Designing an antibody against a HicB-like antitoxin

The starting design is an antibody Fv, a paired heavy and light variable domain, set against the HicB-like antitoxin domain-containing protein from Chloroflexota. All structures and outcomes here are computed, not measured.

Target: MDRMAVATGLKYPAIIDGELGGYGVIIPDIPGVCGAMGDTVDEALTNAEEVLKIFVELIEADGGVVPPPSDPATLELEPGEMIAYVPLRVTAPTA

Starting design: VH: EVQLVESGGGLVQPGGSLRLSCAASGYLSSRDSINWVRQAPGKGLEWVGWIYVGTGFTTYAADFKRRFTFSLDTSKSTAYLQMNSLRAEDTAVYYCAKRRNRPRHPSGAFYVWGQGTLVTVSS VL: DIQLTQSPSSLSASVGDRVTITCSASQDVIATYNWYQQKPGKAPKVLIYFTSHLASGVPSRFSGSGSGTDFTLTISSLQPEDFATYYCQQGYVIFVTFGQGTKVEIK

Backbone model:
Amino acid sequence: MDRMAVATGLKYPAIIDGELGGYGVIIPDIPGVCGAMGDTVDEALTNAEEVLKIFVELIEADGGVVPPPSDPATLELEPGEMIAYVPLRVTAPTA
Amino acid sequence: EVQLVESGGGLVQPGGSLRLSCAASGYLSSRDSINWVRQAPGKGLEWVGWIYVGTGFTTYAADFKRRFTFSLDTSKSTAYLQMNSLRAEDTAVYYCAKRRNRPRHPSGAFYVWGQGTLVTVSS
Amino acid sequence: DIQLTQSPSSLSASVGDRVTITCSASQDVIATYNWYQQKPGKAPKVLIYFTSHLASGVPSRFSGSGSGTDFTLTISSLQPEDFATYYCQQGYVIFVTFGQGTKVEIK
């Protein structure tokens, strides 16, 4: 049960591509293919926020270290791709 | 589309070591990962792990963490799988596969596969 | 780790039949399921990605659906070239898991 997502102050650069009715987002700093799709840019980014939270929580549960957000200027973009940001939120710690 | 070719398979005794190569036909993007998947004769697909081209970050399935090591030589567009302390149950065809890391295909599907290289571990 | 269990492990069907293969995850996952076809002696080929999206060049008789822990691959009208083994795969998380496979035999 995900009762409460808490802002961490971190945001990850994300790469968007697509068109009306079919946008995709990936977060290249996160191991695996951390990303999502949506009919609109806002929907895709909202879905990507939830996926990012899940990936980070799973990496940490496995004892891994989540890479920090990179400078988006270092990302290799393909034609038609755009940069956005996805904030990292986590489930509130339990005592 | 980039093609992948595995090589380095062969017959090896239990306890031995072998290094497999996965040569790409072109540029490997910093957003690509090279995945290793094996298949024992008559059995299903088993993921071994992956290496991320951009950072060299590696992830291994639990059964392989101690004995298998991935590496990259980006100047040769080639990934390597070093296998140590080999056992009979490691006998399999070893594939390398490239994941599509693009916004339009965010699912982590393996779109490009090599043809595989056979490793036989037998005394 | 997430386990993927395919059902059935094998089946026989006639040309023209509707075939359904299921894949169940041991935990609720985001819709990150992919489906592969593998013919003897060949590398696997992606059919379906992200639960329901048809890969390029795959005939429209193939479709995928599902949510939560339960996902299906459907072949609406089985053809002779569909004789193969089919695998589901969860690959969005840092660990990748394949189902054990479903062998489809044409009678």
């Amino acid at each position: 049960m995900d009762r409460m997502a808490v802002a961490t102050g971190l945001k990850y650069p994300a790469i968007i591509d697509g068109e009306l009715g079919g946008y995709g987002v990936i977060i290249p700093d996160i191991p695996g293919v951390c990303g999502a799709m949506g009919d609109t840019v806002d929907e895709a980014l909202t879905n990507a926020e939830e996926v990012l939270k899940i990936f980070v929580e799973l990496i940490e549960a496995d004892g891994g270290v989540v890479p920090p957000p990179s400078d988006p200027a270092t990302l290799e973009l393909e034609p038609g791709e755009m940069i956005a940001y996805v904030p990292l939120r986590v489930t509130a710690p339990t005592a | 589309e980039v093609q992948l070719v595995e090589s380095g398979g062969g017959l090896v005794q239990p306890g031995g070591s072998l290094r497999l190569s996965c040569a790409a036909s072109g540029y490997l993007s910093s957003r690509d990962s090279i995945n290793w998947v094996r298949q024992a004769p008559g059995k299903g697909l088993e993921w071994v792990g992956w290496i991320y081209v951009g950072t060299g970050f590696t992830t291994y399935a639990a059964d392989f963490k101690r004995r298998f090591t991935f590496s990259l030589d980006t100047s040769k567009s080639t990934a390597y799988l070093q296998m140590n302390s080999l056992r009979a149950e490691d006998t399999a065809v070893y594939y390398c596969a490239k994941r599509r890391n693009r916004p339009r295909h965010p699912s982590g599907a393996f779109y490009v596969w090599g043809q595989g290289t056979l490793v036989t571990v037998s005394s | 780790d997430i386990q993927l269990t395919q059902s059935p492990s094998s089946l026989s069907a006639s040309v023209g039949d509707r075939v359904t293969i299921t894949c169940s995850a041991s935990q609720d996952v985001i819709a990150t399921y992919n489906w592969y076809q593998q013919k003897p002696g060949k590398a696997p080929k992606v059919l379906i990605y992200f639960t329901s999206h048809l890969a390029s060049g795959v005939p429209s008789r193939f479709s995928g659906s599902g949510s939560g822990t339960d996902f299906t691959l459907t072949i609406s009208s089985l053809q002779p070239e569909d004789f193969a083994t089919y695998y589901c795969q969860q690959g969005y998380v840092i660990f990748v898991t394949f189902g054990q496979g479903t062998k489809v035999e044409i009678k």

Numbering runs sequentially along each chain rather than following an antibody scheme. Binder residues are marked heavy or light, and unmarked residues belong to the target.

Heavy CDR-H3 lies across the target's strands, from I15 to M37. CDR-H1 faces the acidic loop residues E76 and E81, while CDR-H2 meets the loop around P31. The light chain reaches M37 and the helical residues V51, L58 and I59. Each mutant is built on the best design so far, the incumbent, and compared with it.

1. True or false: the heavy R31→N mutant binds less tightly than the incumbent? False; predicted binding is roughly equal. In CDR-H1, the arginine rests against I15, hydrogen-bonds to the E76 backbone and forms a salt bridge with E81. The shorter, neutral asparagine only grazes P28. Heavy R102 picks up a salt bridge with E81, which may offset the loss. The arginine stays.

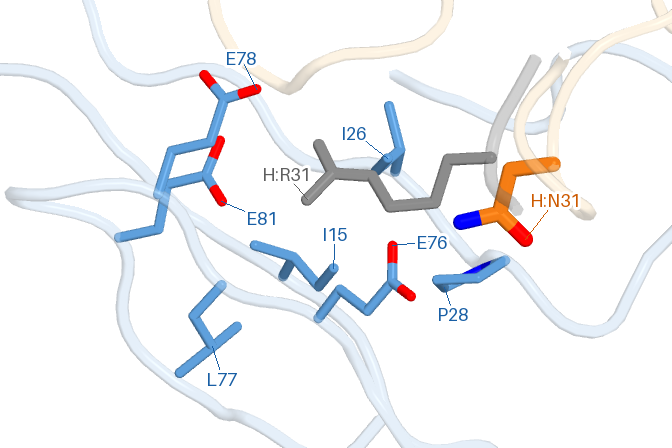
Heavy R31→N near I15, P28, E76 and E81, with the old side chain in gray, the new one in orange and target residues in blue. These views use one predicted model apiece and draw its polar contacts as dashes; only those that persist from model to model count as bonds in the text.

2. Does light Y92→F hurt or help binding? Neither, by the prediction. This CDR-L3 tyrosine makes only glancing contact with V33. Without the hydroxyl, the ring settles against I54 on the target's helix. That is a reasonable hydrophobic pairing, but it brings no clear advantage, and the tyrosine stays.

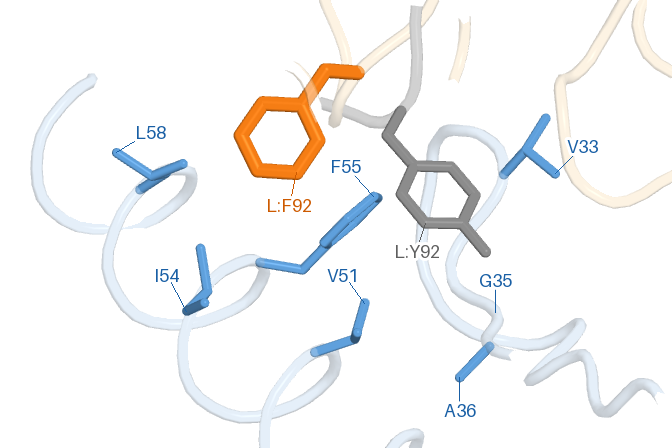
Light Y92→F with target V33, I54, F55 and L58.

3. Does heavy R99→Y make the antibody bind better? Yes, predicted binding goes up. The CDR-H3 arginine lies against G32 and V33 and hydrogen-bonds to the G32 backbone. Tyrosine keeps only the V33 contact, and heavy R104 loses its salt bridge with D17. The contacts alone don't explain the gain, though a neutral ring may suit this uncharged patch better than a positive charge does. This mutant becomes the incumbent.

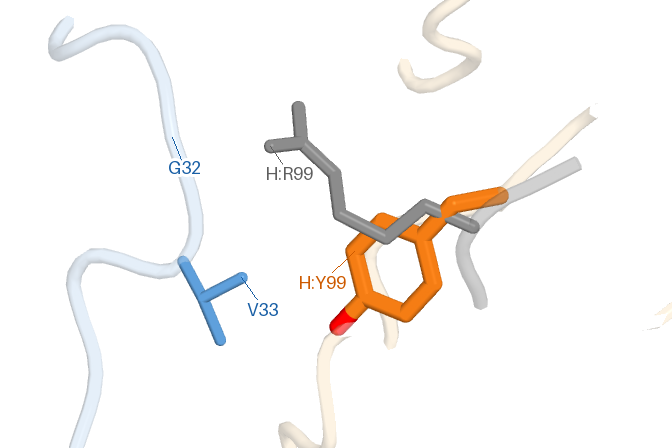
Heavy R99→Y beside target G32 and V33.

4. Is it true that heavy S29→G weakens binding? No, the two designs are predicted to bind about equally. The CDR-H1 serine hydrogen-bonds to E76, whereas glycine, with no side chain, hardly reaches it. Heavy Y27 and heavy S30 also engage that glutamate, so this bond may be redundant. The serine is retained.

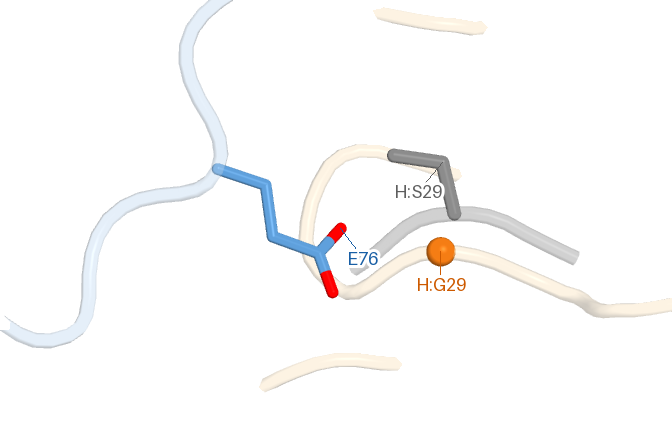
Heavy S29→G beside target E76.

5. Is light F95→H a help or a hindrance? Neither, in the model. The CDR-L3 phenylalanine leans on D62, and histidine only brushes it. A polar ring might seem the better partner for an aspartate, but no hydrogen bond or salt bridge appears. The incumbent stands.

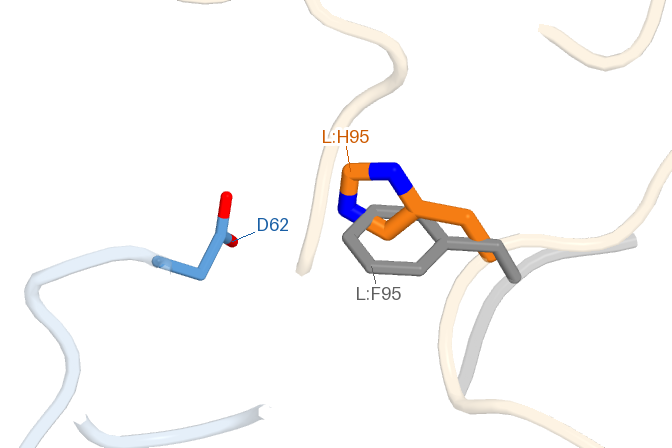
Light F95→H beside target D62.

6. Does heavy S30→N tighten binding? No, predicted binding stays about the same. This CDR-H1 serine hydrogen-bonds to E76 through both its backbone and its side chain. Asparagine keeps the backbone bond, lies against E76 and finds a new hydrogen bond to the T74 backbone. It looks like an even trade, and the serine stays.

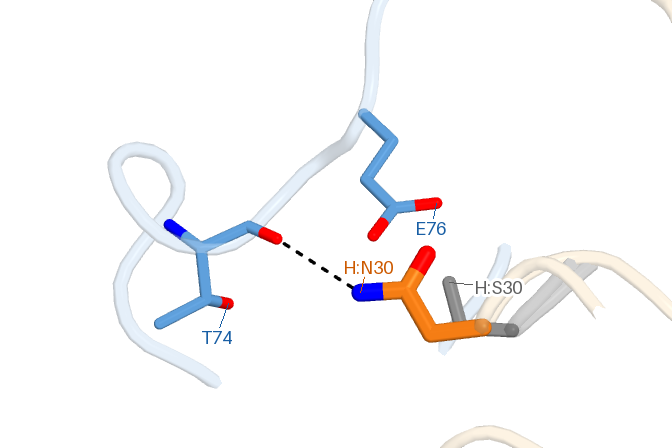
Heavy S30→N with target T74 and E76.

7. True or false: heavy F57→V loosens the antibody's hold? False; the computed binding is much the same. In the incumbent, this CDR-H2 phenylalanine touches both P31 and I59. The smaller valine still meets P31 but falls short of I59, suggesting that the ring's extra reach adds little. The substitution is not carried forward.

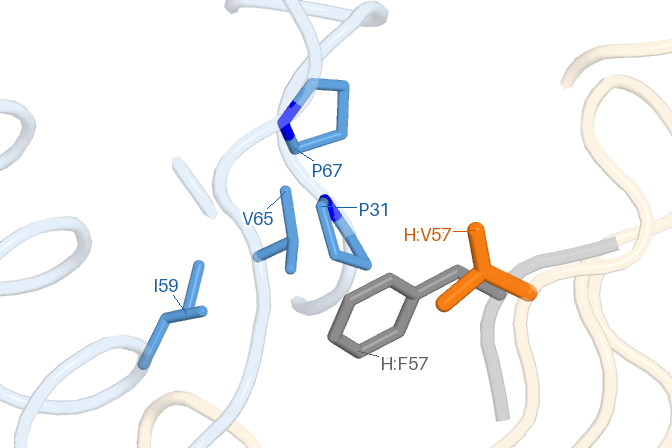
Heavy F57→V with target P31, I59, V65 and P67.

8. Does heavy Y27→W help or hurt? It is predicted to do neither. The CDR-H1 tyrosine sits against E76 and hydrogen-bonds to it. Tryptophan keeps the contact without the bond, while heavy R102 draws against E78. Another hydrogen bond to E76 appears dispensable, and the incumbent is unchanged.

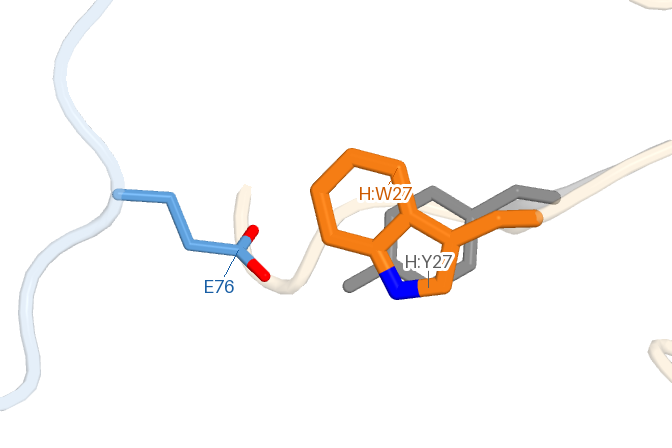
Heavy Y27→W beside target E76.

9. Is binding any better with heavy R102→N? No, it is expected to stay about level. The CDR-H3 arginine forms a salt bridge with E78, while neutral asparagine only skims I26 and E81. Elsewhere, heavy R104 regains its salt bridge with D17 and heavy P106 meets G35, though heavy Y27 and heavy R104 lose some packing. These shifts may cancel out. The arginine remains.

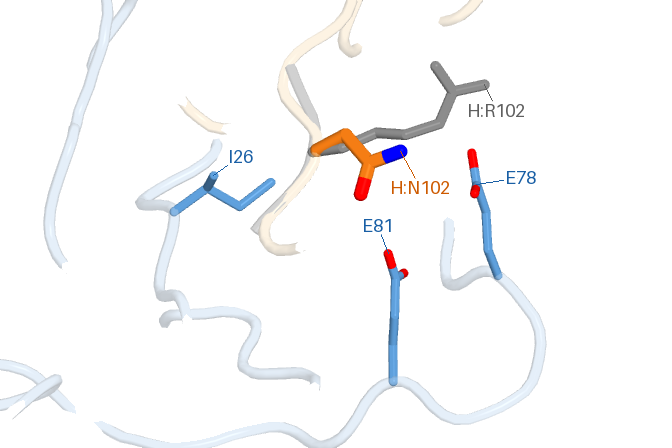
Heavy R102→N with target I26, E78 and E81.

10. Is it true that the heavy R102→K mutant binds less tightly? No, predicted binding is roughly equal. Lysine preserves the positive charge but not the salt bridge, making only faint contact with I26 and E78. Since both asparagine and lysine are tolerated, this position's bridge to E78 seems to contribute little on its own. The incumbent holds.

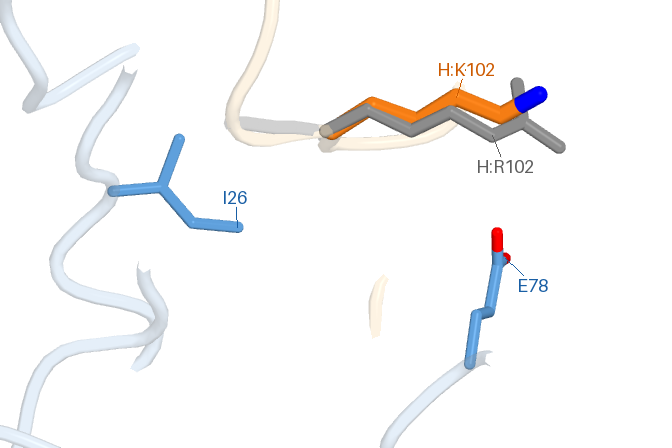
Heavy R102→K with target I26 and E78.

11. Does heavy S30→G hurt binding or help it? Neither, according to the prediction. Glycine gives up the serine's hydrogen bonds and scarcely meets E76. The light chain's contacts shift too: light I30 reaches V51, light Y92 engages V33 and the G35 backbone, and light V93 leaves L58. With asparagine also tolerated, heavy position 30 looks permissive. The serine is kept.

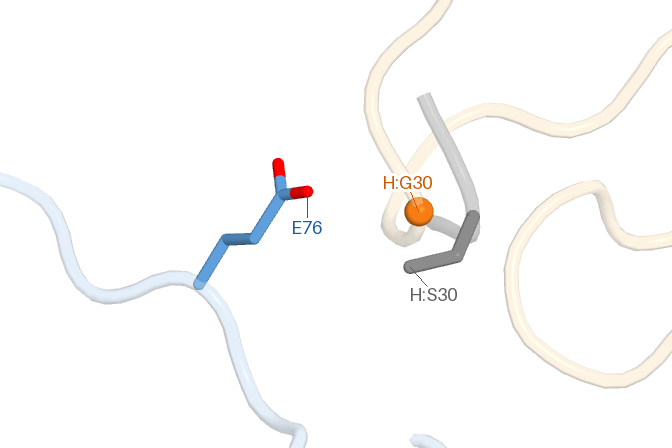
Heavy S30→G beside target E76.

12. Does light F95→L improve binding? No, modelled binding stays about the same. Leucine loses the phenylalanine's contact with D62 and finds no lasting partner, while light Y92 settles against V33. Together with the histidine mutant, this suggests that the D62 contact matters little. The phenylalanine stays.

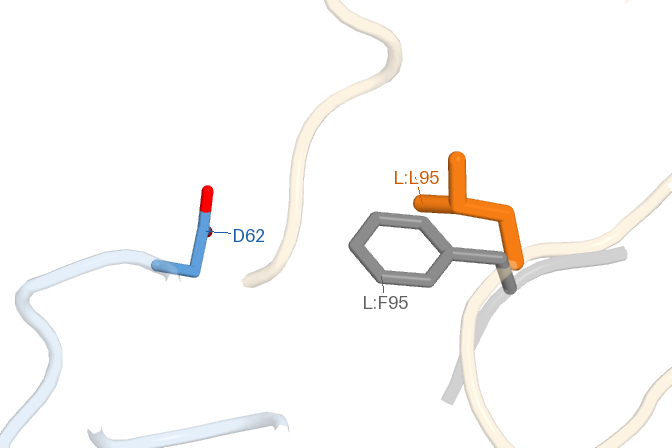
Light F95→L beside target D62.

13. True or false: heavy S33→Y makes binding weaker? False; the mutant is predicted to bind more tightly. The small CDR-H1 serine has no consistent contact with the target. Tyrosine spans the gap, lying against G32 and hydrogen-bonding to its backbone. Glycine leaves its backbone accessible, which plausibly suits a flat ring tipped with a hydroxyl. Heavy W50 gives up its G32 contact, while light I30 gains I54 and heavy R102 sits closer against E78. This is the new incumbent, with both heavy Y33 and heavy Y99.

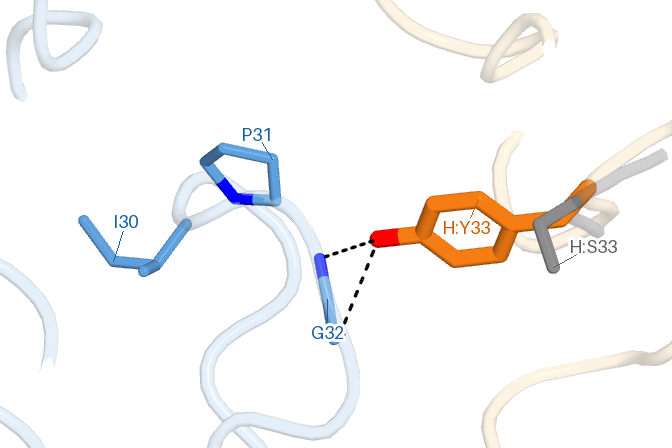
Heavy S33→Y with target I30, P31 and G32.

14. Does light I94→T help or harm binding? Neither, as computed. The CDR-L3 isoleucine contacts P31 and I59, and threonine reaches both, although light F95 loses touch with D62. Threonine has a similar branched shape, which may matter more here than being fully hydrophobic. The isoleucine remains.

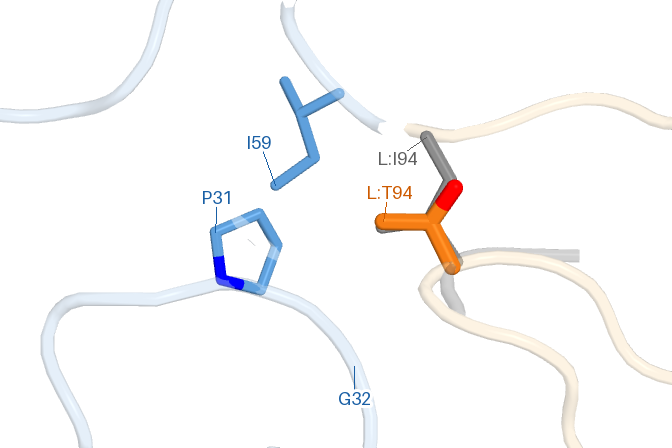
Light I94→T with target P31, G32 and I59.

15. Does heavy Y52→W give a tighter binder? Yes, predicted binding rises. The CDR-H2 tyrosine rests on P28 and hydrogen-bonds to its backbone. Tryptophan lies against P31 instead, while heavy W50 and heavy F57 lose their contacts with that proline and light I94 leaves I59. Along the target's strand, heavy P106 gains G35, light F50 gains A36 and light H53 gains M37. Broad aromatic rings pair well with proline, so the gain may come from that fit, the added strand contacts or both. This mutant takes over as incumbent.

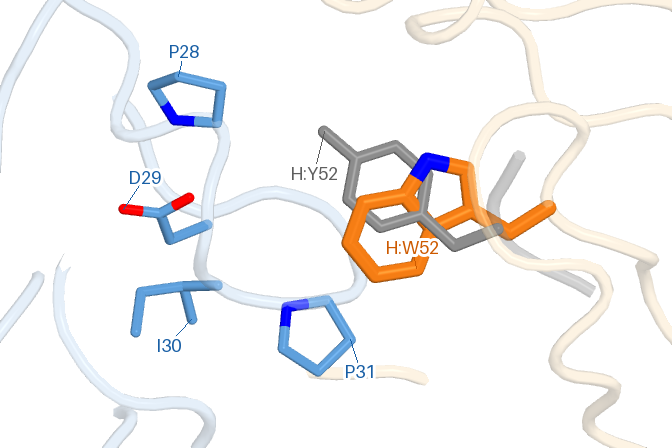
Heavy Y52→W with target P28, D29, I30 and P31.

16. Is it true that heavy P103→R weakens binding? Yes, and the predicted loss is large. This CDR-H3 proline nestles among I15, I16, D17, G24, V25, I26 and E81. Arginine retains only D17, touching it and hydrogen-bonding through its own backbone. Heavy S30 loses its hydrogen bond to E76, heavy R100 its salt bridge with E78 and heavy N101 its contact with I26. Gains by heavy Y99 at V33 and heavy P106 at A36 do not make up for this. A long, charged side chain probably cannot fit the largely nonpolar niche, and proline may also hold the loop in shape. The proline stays.

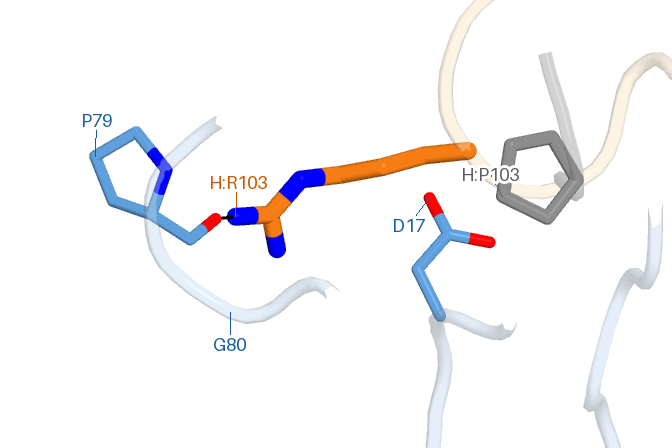
Heavy P103→R with target D17, P79 and G80, the old binder overlaid on the new pose.

The best design overall carries heavy R99→Y, heavy S33→Y and heavy Y52→W. It is predicted to bind far better than the starting design, and its interface is modelled with confidence.

Final design: VH: EVQLVESGGGLVQPGGSLRLSCAASGYLSSRDYINWVRQAPGKGLEWVGWIWVGTGFTTYAADFKRRFTFSLDTSKSTAYLQMNSLRAEDTAVYYCAKYRNRPRHPSGAFYVWGQGTLVTVSS VL: DIQLTQSPSSLSASVGDRVTITCSASQDVIATYNWYQQKPGKAPKVLIYFTSHLASGVPSRFSGSGSGTDFTLTISSLQPEDFATYYCQQGYVIFVTFGQGTKVEIK

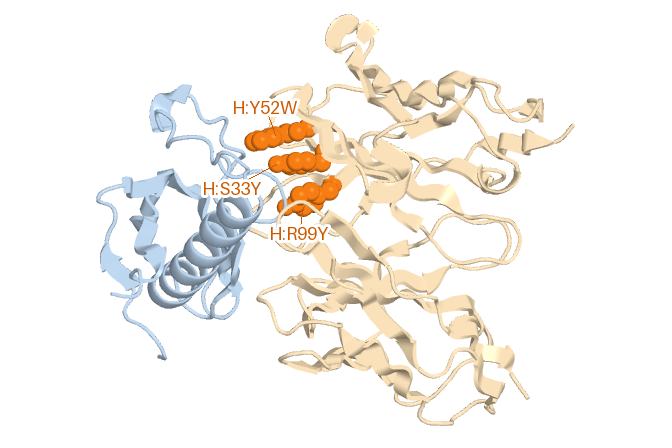
The whole final complex, with the target in pale blue, the binder in pale orange and side chains that differ from the start as orange spheres.

So what does this target want from a binder? The predictions favor a compact, nonpolar residue at heavy 103, where proline fills the niche around I15 and I26. Arginine is the only alternative tried there, but it argues against long, charged side chains.

They also favor aromatics facing the target's P31–V33 loop: tryptophan at heavy 52 against P31, tyrosine at heavy 33 bonding to the G32 backbone, and tyrosine over arginine at heavy 99. The reason for that last preference is the least clear, as its V33 contact does not persist in the final model.

Around this core, heavy P106, light F50 and light H53 cover the G35–M37 strand, while light I30, light Y92 and light V93 meet the helix from I54 to I59. These mostly hydrophobic contacts look worth preserving, though only light Y92 was varied.

The acidic D17, E76, E78 and E81 pair with heavy-chain arginines and heavy S30 in the final model. Yet single substitutions at heavy 27, 29, 30, 31 and 102 barely move predicted binding, so these positions seem to allow some freedom. The predictions favor a close fit at the strand niche and the P31–V33 loop over fine-tuning individual polar bonds to the glutamates.